The starting design is an antibody Fv that finds no well-defined position when modelled against its target, an ABM domain-containing protein from Actinomycetota. All structures and binding effects described here come from computation, not from measurement.

Target sequence: MSVVVVAVLTPKPDRRGEVRAALVEAVEATHHEPGCELYSLNENDGAFVFVERWASREALDAHLAGPVLKKLGAVFADAVVDSNVQILSPVAAGDPAKSSV

Starting design: VH: QVQLVQSGAEVKKPGASVKVSCKASGYTFTHYDMNWVRQAPRQGLEWMGMIDRRNGEARYAQKFKDRVTMTRDTSTSTVYMELSSLRSEDTAVYYCARQKHLYIFYLIDYWGQGTLVTVSS VL: DIVMTQTPLSLSVTPGQPASISCRSSESLLGFGGFYNLYWYLHKPGQPPQLLIYLADVRYSGVPDRFSGSGSGTDFTLKISRVEAEDVGVYYCMQLSESSATFGGGTKVEIK

Folding the sequences together gives this model.
Amino acid sequence: MSVVVVAVLTPKPDRRGEVRAALVEAVEATHHEPGCELYSLNENDGAFVFVERWASREALDAHLAGPVLKKLGAVFADAVVDSNVQILSPVAAGDPAKSSV
Amino acid sequence: QVQLVQSGAEVKKPGASVKVSCKASGYTFTHYDMNWVRQAPRQGLEWMGMIDRRNGEARYAQKFKDRVTMTRDTSTSTVYMELSSLRSEDTAVYYCARQKHLYIFYLIDYWGQGTLVTVSS
Amino acid sequence: DIVMTQTPLSLSVTPGQPASISCRSSESLLGFGGFYNLYWYLHKPGQPPQLLIYLADVRYSGVPDRFSGSGSGTDFTLKISRVEAEDVGVYYCMQLSESSATFGGGTKVEIK
Repeated sequence: MSVVVVAVLTPKPDRRGEVRAALVEAVEATHHEPGCELYSLNENDGAFVFVERWASREALDAHLAGPVLKKLGAVFADAVVDSNVQILSPVAAGDPAKSSV
Repeated sequence: QVQLVQSGAEVKKPGASVKVSCKASGYTFTHYDMNWVRQAPRQGLEWMGMIDRRNGEARYAQKFKDRVTMTRDTSTSTVYMELSSLRSEDTAVYYCARQKHLYIFYLIDYWGQGTLVTVSS
Repeated sequence: DIVMTQTPLSLSVTPGQPASISCRSSESLLGFGGFYNLYWYLHKPGQPPQLLIYLADVRYSGVPDRFSGSGSGTDFTLKISRVEAEDVGVYYCMQLSESSATFGGGTKVEIK
């Protein structure tokens, strides 16, 4: 069963560029991981937002245990001031082409 | 710069209560959980509980749950820990310590200066 | 509650010599993402505790590279490759979950 993740990361303002570069690198690496169906980095003035879809909870758990997240953790310890991670189940409604992430 | 400034030392008698304050500055108060940790003389560090950054709900170590109340005031960026029914073994230095959320893991990164509470007859 | 056991209780170290501190938890500290929820602190008299290592093996910002952490499951180690005078104090391991924390009993490190 597919799993949706929304992750909001708030960088230190003076470290935003460094964080952005690390997240872009993580996107490129994550797209090669088994079960990654979507891994989309988005941003506004104050935050970075991932929207993700994984083929299964097992695939998501492997990603979370993997080297990409371990490398990001080192950057986040110093350069990120808050995060909010939501692990979600899709709700089937309306046109699948418009309601699916 | 980040500061956690705690209230001054207190002397209490057995059976009384103490309320220690911890005022935060230099960061967005509601982005961090706040922990309370104590150290009795010649003892190790002992976690007492924490206040959740988002909803202000407290969670307590089993040992203290019947005697401790942790609260916060977001308008003054201050956290409080109240310990009741004091005993001599509650003599300790009490620390507040903030907890950072880093994606899927947590980090306690900054501590207050400590507050000595002495319980004696 | 998770019990954290440190050994040894104290170390007396000649300056420049290595030191090794062991920490064992009563249950696995494996958390989300395959990270171990294991932390190391140094507590010097008159100062608040300072973070050295988080997630078992990641050095905190500003911590000298002579400090290193390792381990997995229930068994963890802090190593100081070359002890200096400023390293004197009591070292604590700690487990941290989203709703609780537990410290080890501490290891006192002194210079002889």

Residues are numbered sequentially along each chain, not by an antibody scheme. Each design is made from the incumbent, the best design so far.

The first edit, heavy-chain Y103P in CDR-H3, is predicted to be helpful and gives a new incumbent. The Fv now settles into a defined pose, with the proline against target Leu9, Phe76 and Ser83. Proline is compact and restricts the backbone, so it may both fit this largely hydrophobic site and hold the loop in shape.

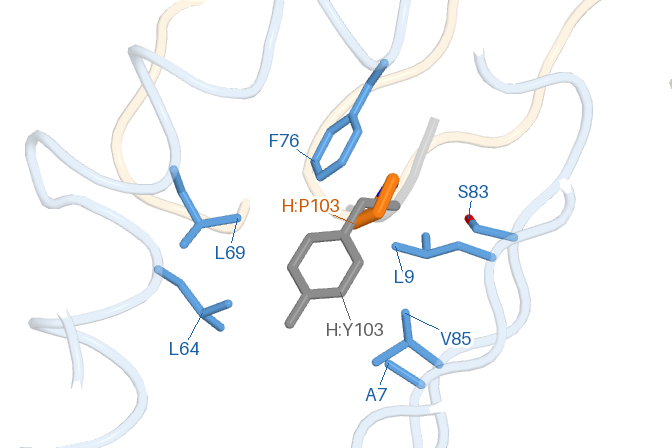
Heavy-chain Y103P near target Leu9, Phe76 and Ser83, with the old side chain gray, the new one orange and target residues blue. Only one of the repeated predictions is pictured each time, with dashes for its possible hydrogen bonds; a bond that most other predictions lack is treated as absent in the text.

With heavy-chain I104Y, next along the loop, predicted binding is stronger, and the edit is kept. Isoleucine contacts only target Leu69, whereas tyrosine also reaches Leu64 and Val85. Heavy-chain Leu102 gains a contact with target Ala77 as well. The broad ring probably helps by covering more nonpolar surface, spanning helix and strand residues.

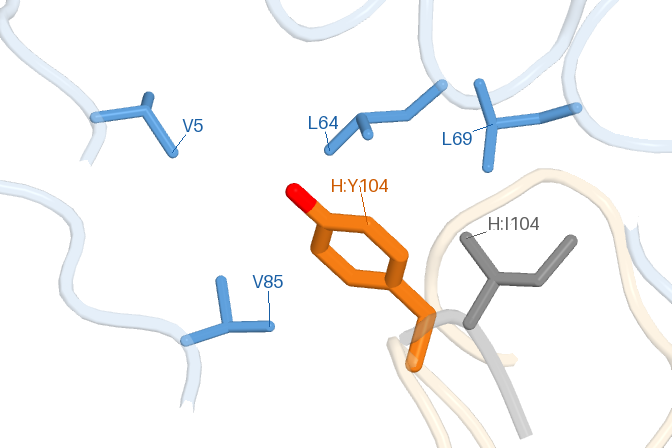
Heavy-chain I104Y among target Val5, Leu64, Leu69 and Val85.

Light-chain G34F, in CDR-L1, is predicted to be harmless but no improvement, so the incumbent stays. Glycine only grazes target Leu64 and Ala65, while phenylalanine rests on both and on Asp61. Extra contact alone does not ensure a better prediction.

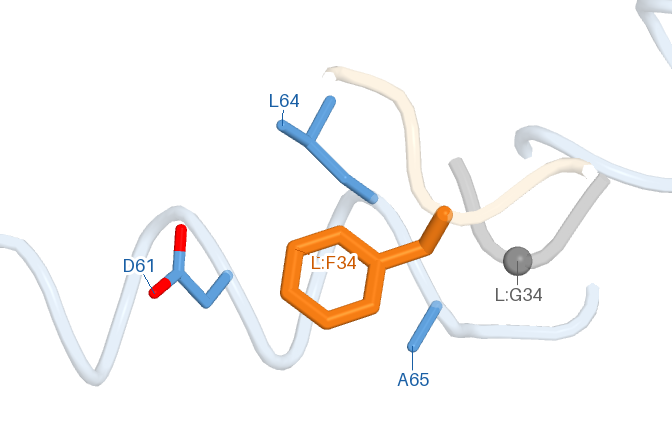
Light-chain G34F beside target Asp61, Leu64 and Ala65.

Heavy-chain Y32R, in CDR-H1, is expected to hurt badly and is discarded. The tyrosine merely brushes target Val81, yet with arginine the Fv has no reliable placement. So faint a contact does not explain the loss; the ring may instead support the antibody's own loops.

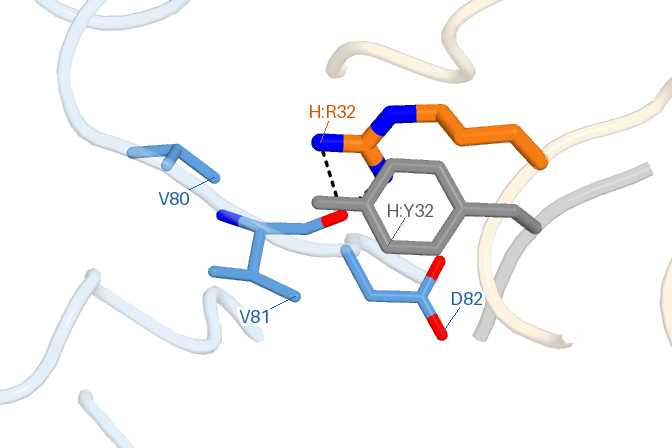
Heavy-chain Y32R near target Val80, Val81 and Asp82.

The predicted effect of light-chain F32I, in CDR-L1, is positive, and this design becomes the incumbent. Both side chains lightly touch target Arg57 and Leu64, and isoleucine adds a glancing contact with Ile87. A smaller hydrophobic group may sit more easily here, though the contacts offer little explanation.

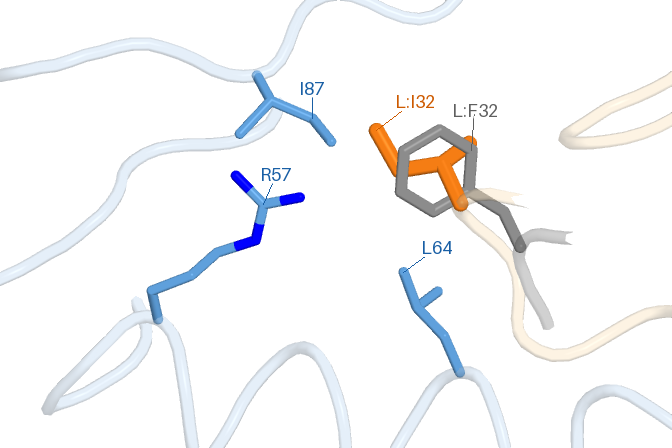
Light-chain F32I with target Arg57, Leu64 and Ile87.

Light-chain S61K, in CDR-L2, leaves predicted binding about the same and is not kept. Serine scarcely reaches target Asp78, whereas lysine forms a salt bridge with it. However, the new positive charge lies near target Lys12, and light-chain Asp57 loses its salt bridge to target Lys70. The gain and the costs plausibly cancel.

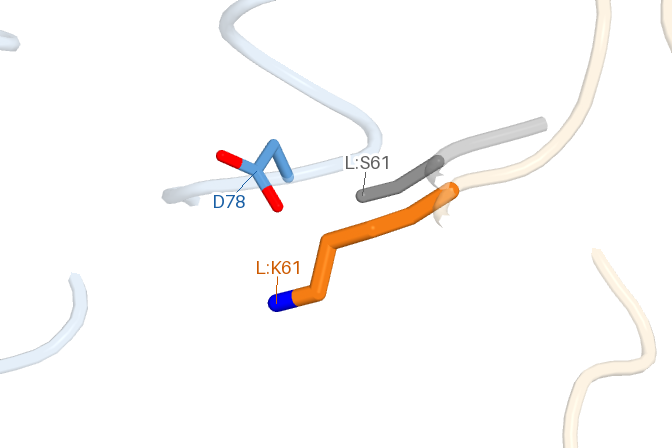
Light-chain S61K next to target Asp78.

The paired edits heavy-chain H31Y/light-chain N37L are expected to help, and both are carried forward. In CDR-H1, histidine lies against target Asp82 alone, while tyrosine extends across the strand residues Thr10, Val81 and Asp82. Light-chain position 37 makes no lasting target contact before or after. The tyrosine's wider coverage is a possible cause, but neither edit is tested alone.

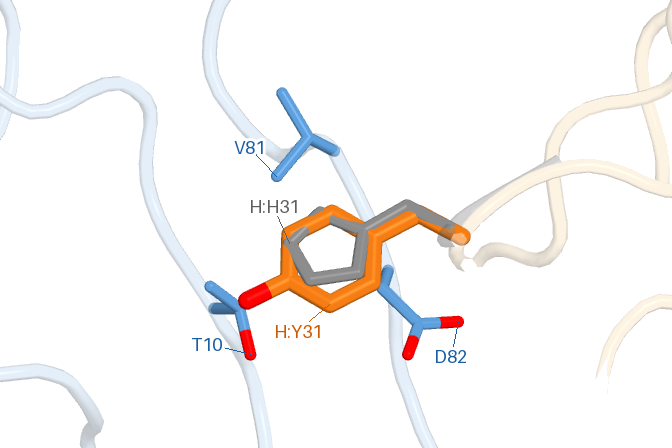
Heavy-chain H31Y with target Thr10, Val81 and Asp82.

For light-chain Y36N, in CDR-L1, the predicted effect is neutral, and the incumbent keeps its tyrosine. Neither residue engages the target consistently, which may be why trading an aromatic ring for a small amide matters so little.

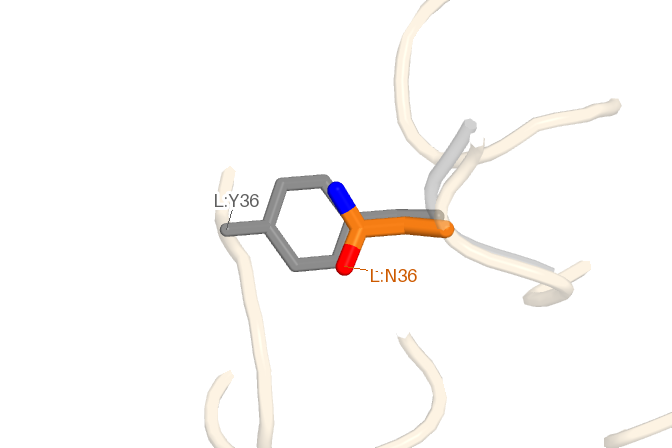
Light-chain Y36N, with no target residue close enough to draw.

Predicted binding is far weaker with heavy-chain P103M, which is dropped. Proline nestles against target Leu9, Phe76 and Ser83, but methionine leaves the pose uncertain. Hydrophobicity seems insufficient here: a long, flexible side chain offers neither proline's compact shape nor its backbone restraint.

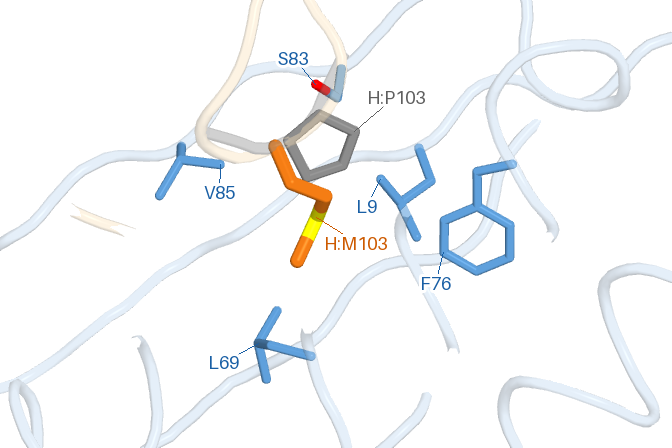
Heavy-chain P103M among target Leu9, Leu69, Phe76, Ser83 and Val85.

Heavy-chain L102I is predicted to be very harmful, so leucine stays. Leucine contacts target Phe76, Ala77 and Val80, and its backbone hydrogen-bonds to Ser83. Isoleucine retains only Phe76. Heavy-chain Phe105 also loses its contact with target Phe76, although heavy-chain Pro103 picks up target Val85. The two residues are isomers, so moving the branch closer to the backbone probably disturbs how the whole loop is seated.

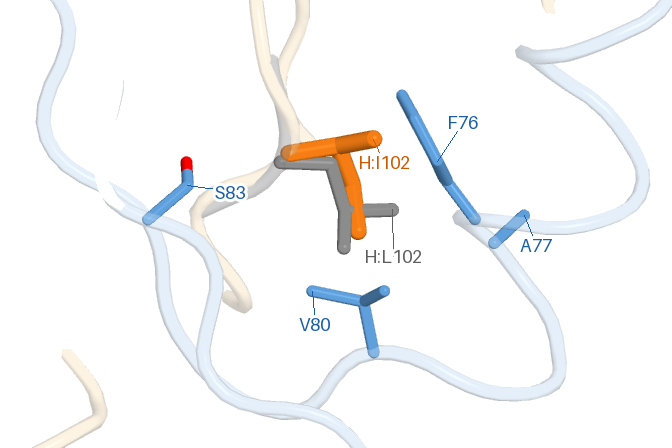
Heavy-chain L102I with target Phe76, Ala77, Val80 and Ser83.

Heavy-chain P103Y restores the starting residue; its predicted effect is strongly negative, and the incumbent stands. Proline's fit against target Leu9, Phe76 and Ser83 gives way to an unresolved pose. The edits gathered since the start apparently cannot make up for a bulky ring at this position.

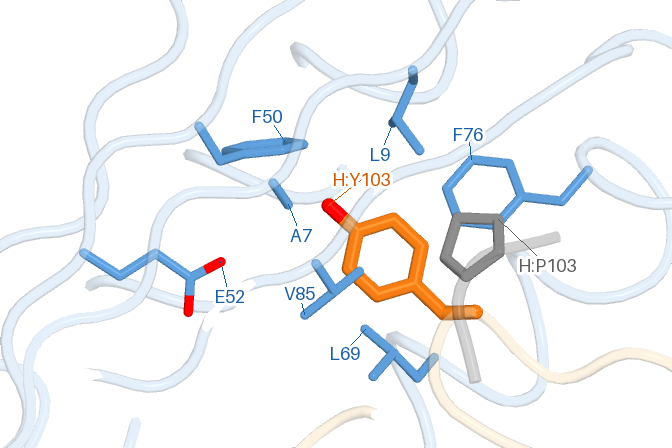
Heavy-chain P103Y near target Ala7, Leu9, Phe50, Glu52 and Phe76.

Light-chain G33A, in CDR-L1, is expected to help and joins the incumbent. Glycine skims target Leu64 and Ala65, whereas alanine packs against Leu64. The added methyl group suits that hydrophobic helix residue, and replacing glycine may also steady the loop.

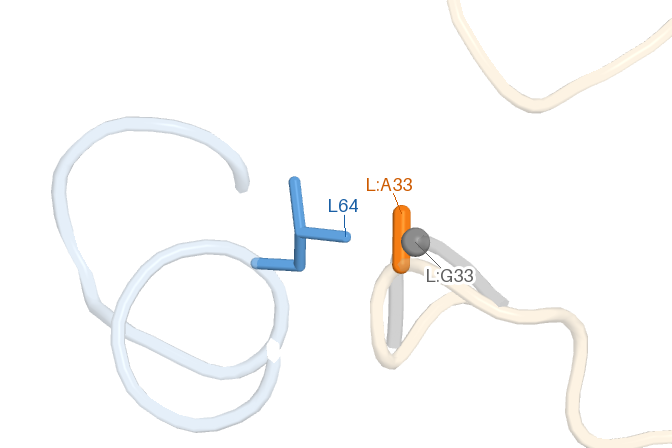
Light-chain G33A beside target Leu64.

Heavy-chain R53Y, in CDR-H2, makes predicted binding much weaker and is rejected. Arginine forms a salt bridge with target Asp82 and a hydrogen bond to the backbone of Ser83. With tyrosine, no dependable pose emerges. An uncharged ring cannot replace the ion pair, which suggests that arginine anchors the Fv to this strand.

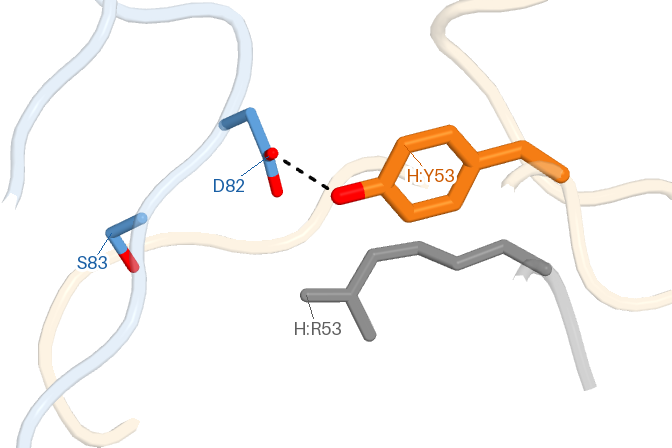
Heavy-chain R53Y next to target Asp82 and Ser83.

Together, heavy-chain Q99R and light-chain G34A/S97T are predicted to be helpful, and all three are kept. Where glycine makes only faint contact, light-chain Ala34 rests on target Ala65 and forms a backbone-to-backbone hydrogen bond with Leu64. The other two positions have no steady target contact before or after. Heavy-chain Lys100 also no longer lies near target Lys12, which may ease charge repulsion. The gain cannot be assigned to any one edit.

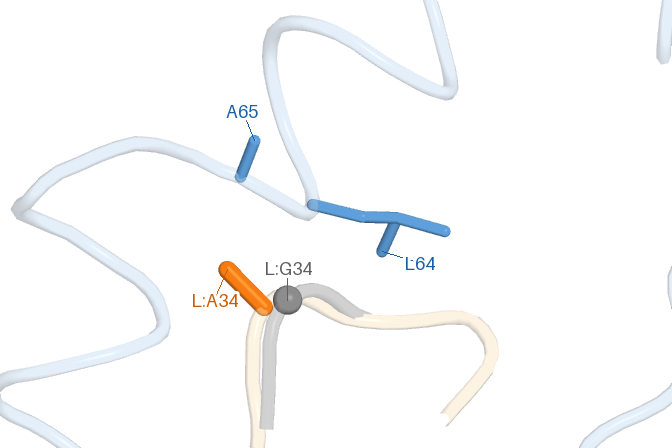
Light-chain G34A with target Leu64 and Ala65.

Tried on this new incumbent, heavy-chain P103Y is again expected to hurt severely, and proline remains. Without its packing on target Leu9, Phe76 and Ser83, the Fv once more lacks a clear placement. The added light-chain contacts do not appear to lessen the dependence on CDR-H3.

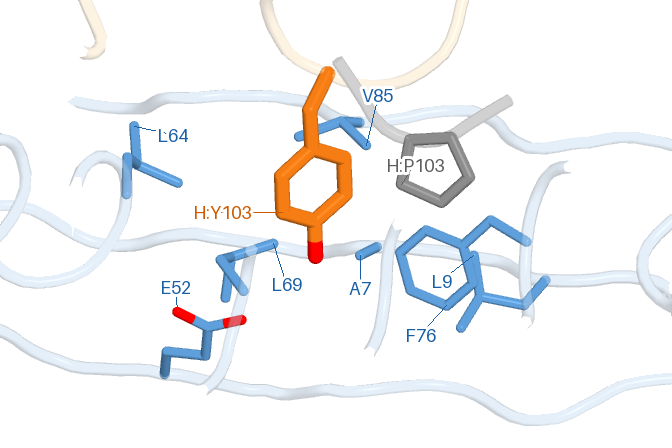
Heavy-chain P103Y among target Leu9, Leu64, Leu69, Phe76 and Val85.

Light-chain D57W, in CDR-L2, is predicted to be harmful and is not adopted. In this incumbent the aspartate only just reaches target Lys70, and tryptophan makes no stable target contact at all. The edit may give up a weak charge attraction while adding bulk that finds no partner.

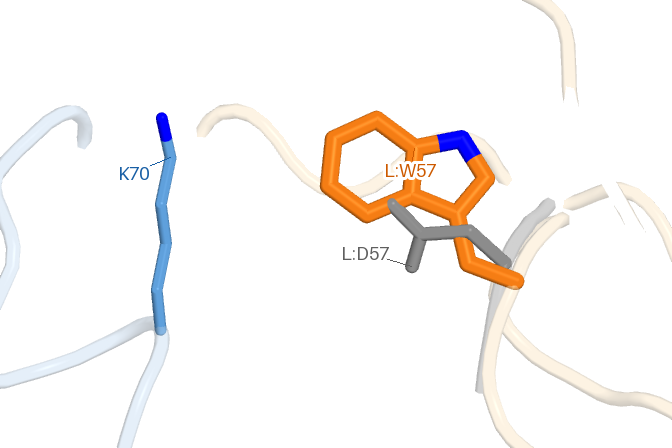
Light-chain D57W near target Lys70.

With heavy-chain P103V/light-chain I32T, predicted binding is far weaker, and neither edit is kept. The incumbent's proline sits on target Leu9, Phe76 and Ser83, and its isoleucine grazes Arg57, Leu64 and Ile87; the edited Fv has no settled pose. Losing proline would fit the earlier results, even though valine is small, but the polar threonine could also contribute.

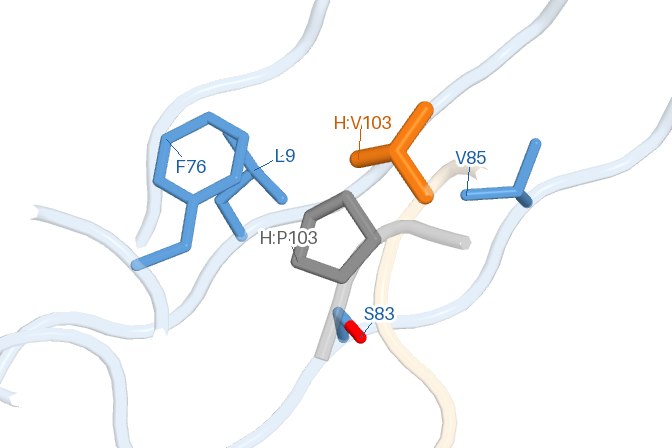
Heavy-chain P103V with target Leu9, Phe76, Ser83 and Val85.

The best design overall carries heavy-chain H31Y/Q99R/Y103P/I104Y and light-chain F32I/G33A/G34A/N37L/S97T. Its predicted binding is far stronger than that of the starting design, and its interface is modelled with confidence.

Final design: VH: QVQLVQSGAEVKKPGASVKVSCKASGYTFTYYDMNWVRQAPRQGLEWMGMIDRRNGEARYAQKFKDRVTMTRDTSTSTVYMELSSLRSEDTAVYYCARRKHLPYFYLIDYWGQGTLVTVSS VL: DIVMTQTPLSLSVTPGQPASISCRSSESLLGIAAFYLLYWYLHKPGQPPQLLIYLADVRYSGVPDRFSGSGSGTDFTLKISRVEAEDVGVYYCMQLTESSATFGGGTKVEIK

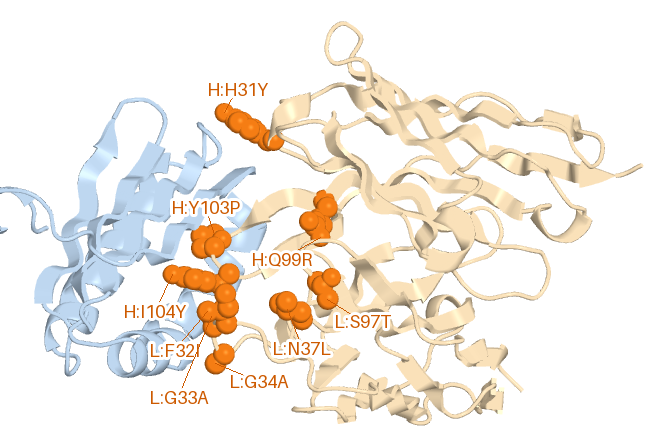
The final complex, with the target pale blue, the Fv pale orange and side chains that differ from the start as orange spheres.

Against this target, the predictions favor a precisely shaped, hydrophobic CDR-H3 lying between helices and strands. On the heavy chain, that means leucine at 102 and proline at 103 against target Phe76, with a broad aromatic at 104 covering target Leu64, Leu69 and Val85. Heavy-chain Phe105 and Leu107 extend the packing over target Gly73, Phe76 and Ala77.

Around this core, the predictions favor a positive charge, heavy-chain Arg53, facing target Asp82, with heavy-chain Tyr31 lying on the same strand. Heavy-chain Lys100 hydrogen-bonds to the target backbone at Ala77 and Val80, and heavy-chain His101 pairs its backbone with that of target Ser83. On the light chain, aliphatic residues suit the area around target Leu64: isoleucine at 32, alanine at 33 and, less certainly, alanine at 34. Light-chain Phe35 covers target Leu69 and Lys70, and light-chain Tyr54 meets target Ala77.

The predictions argue against replacing heavy-chain Pro103 and, on that chain, against isoleucine at 102, tyrosine at 53 or arginine at 32. They also disfavor tryptophan in place of light-chain Asp57. Bulk at light-chain position 34 brings no predicted gain, and neither does a new salt bridge that comes with repulsion and the loss of another.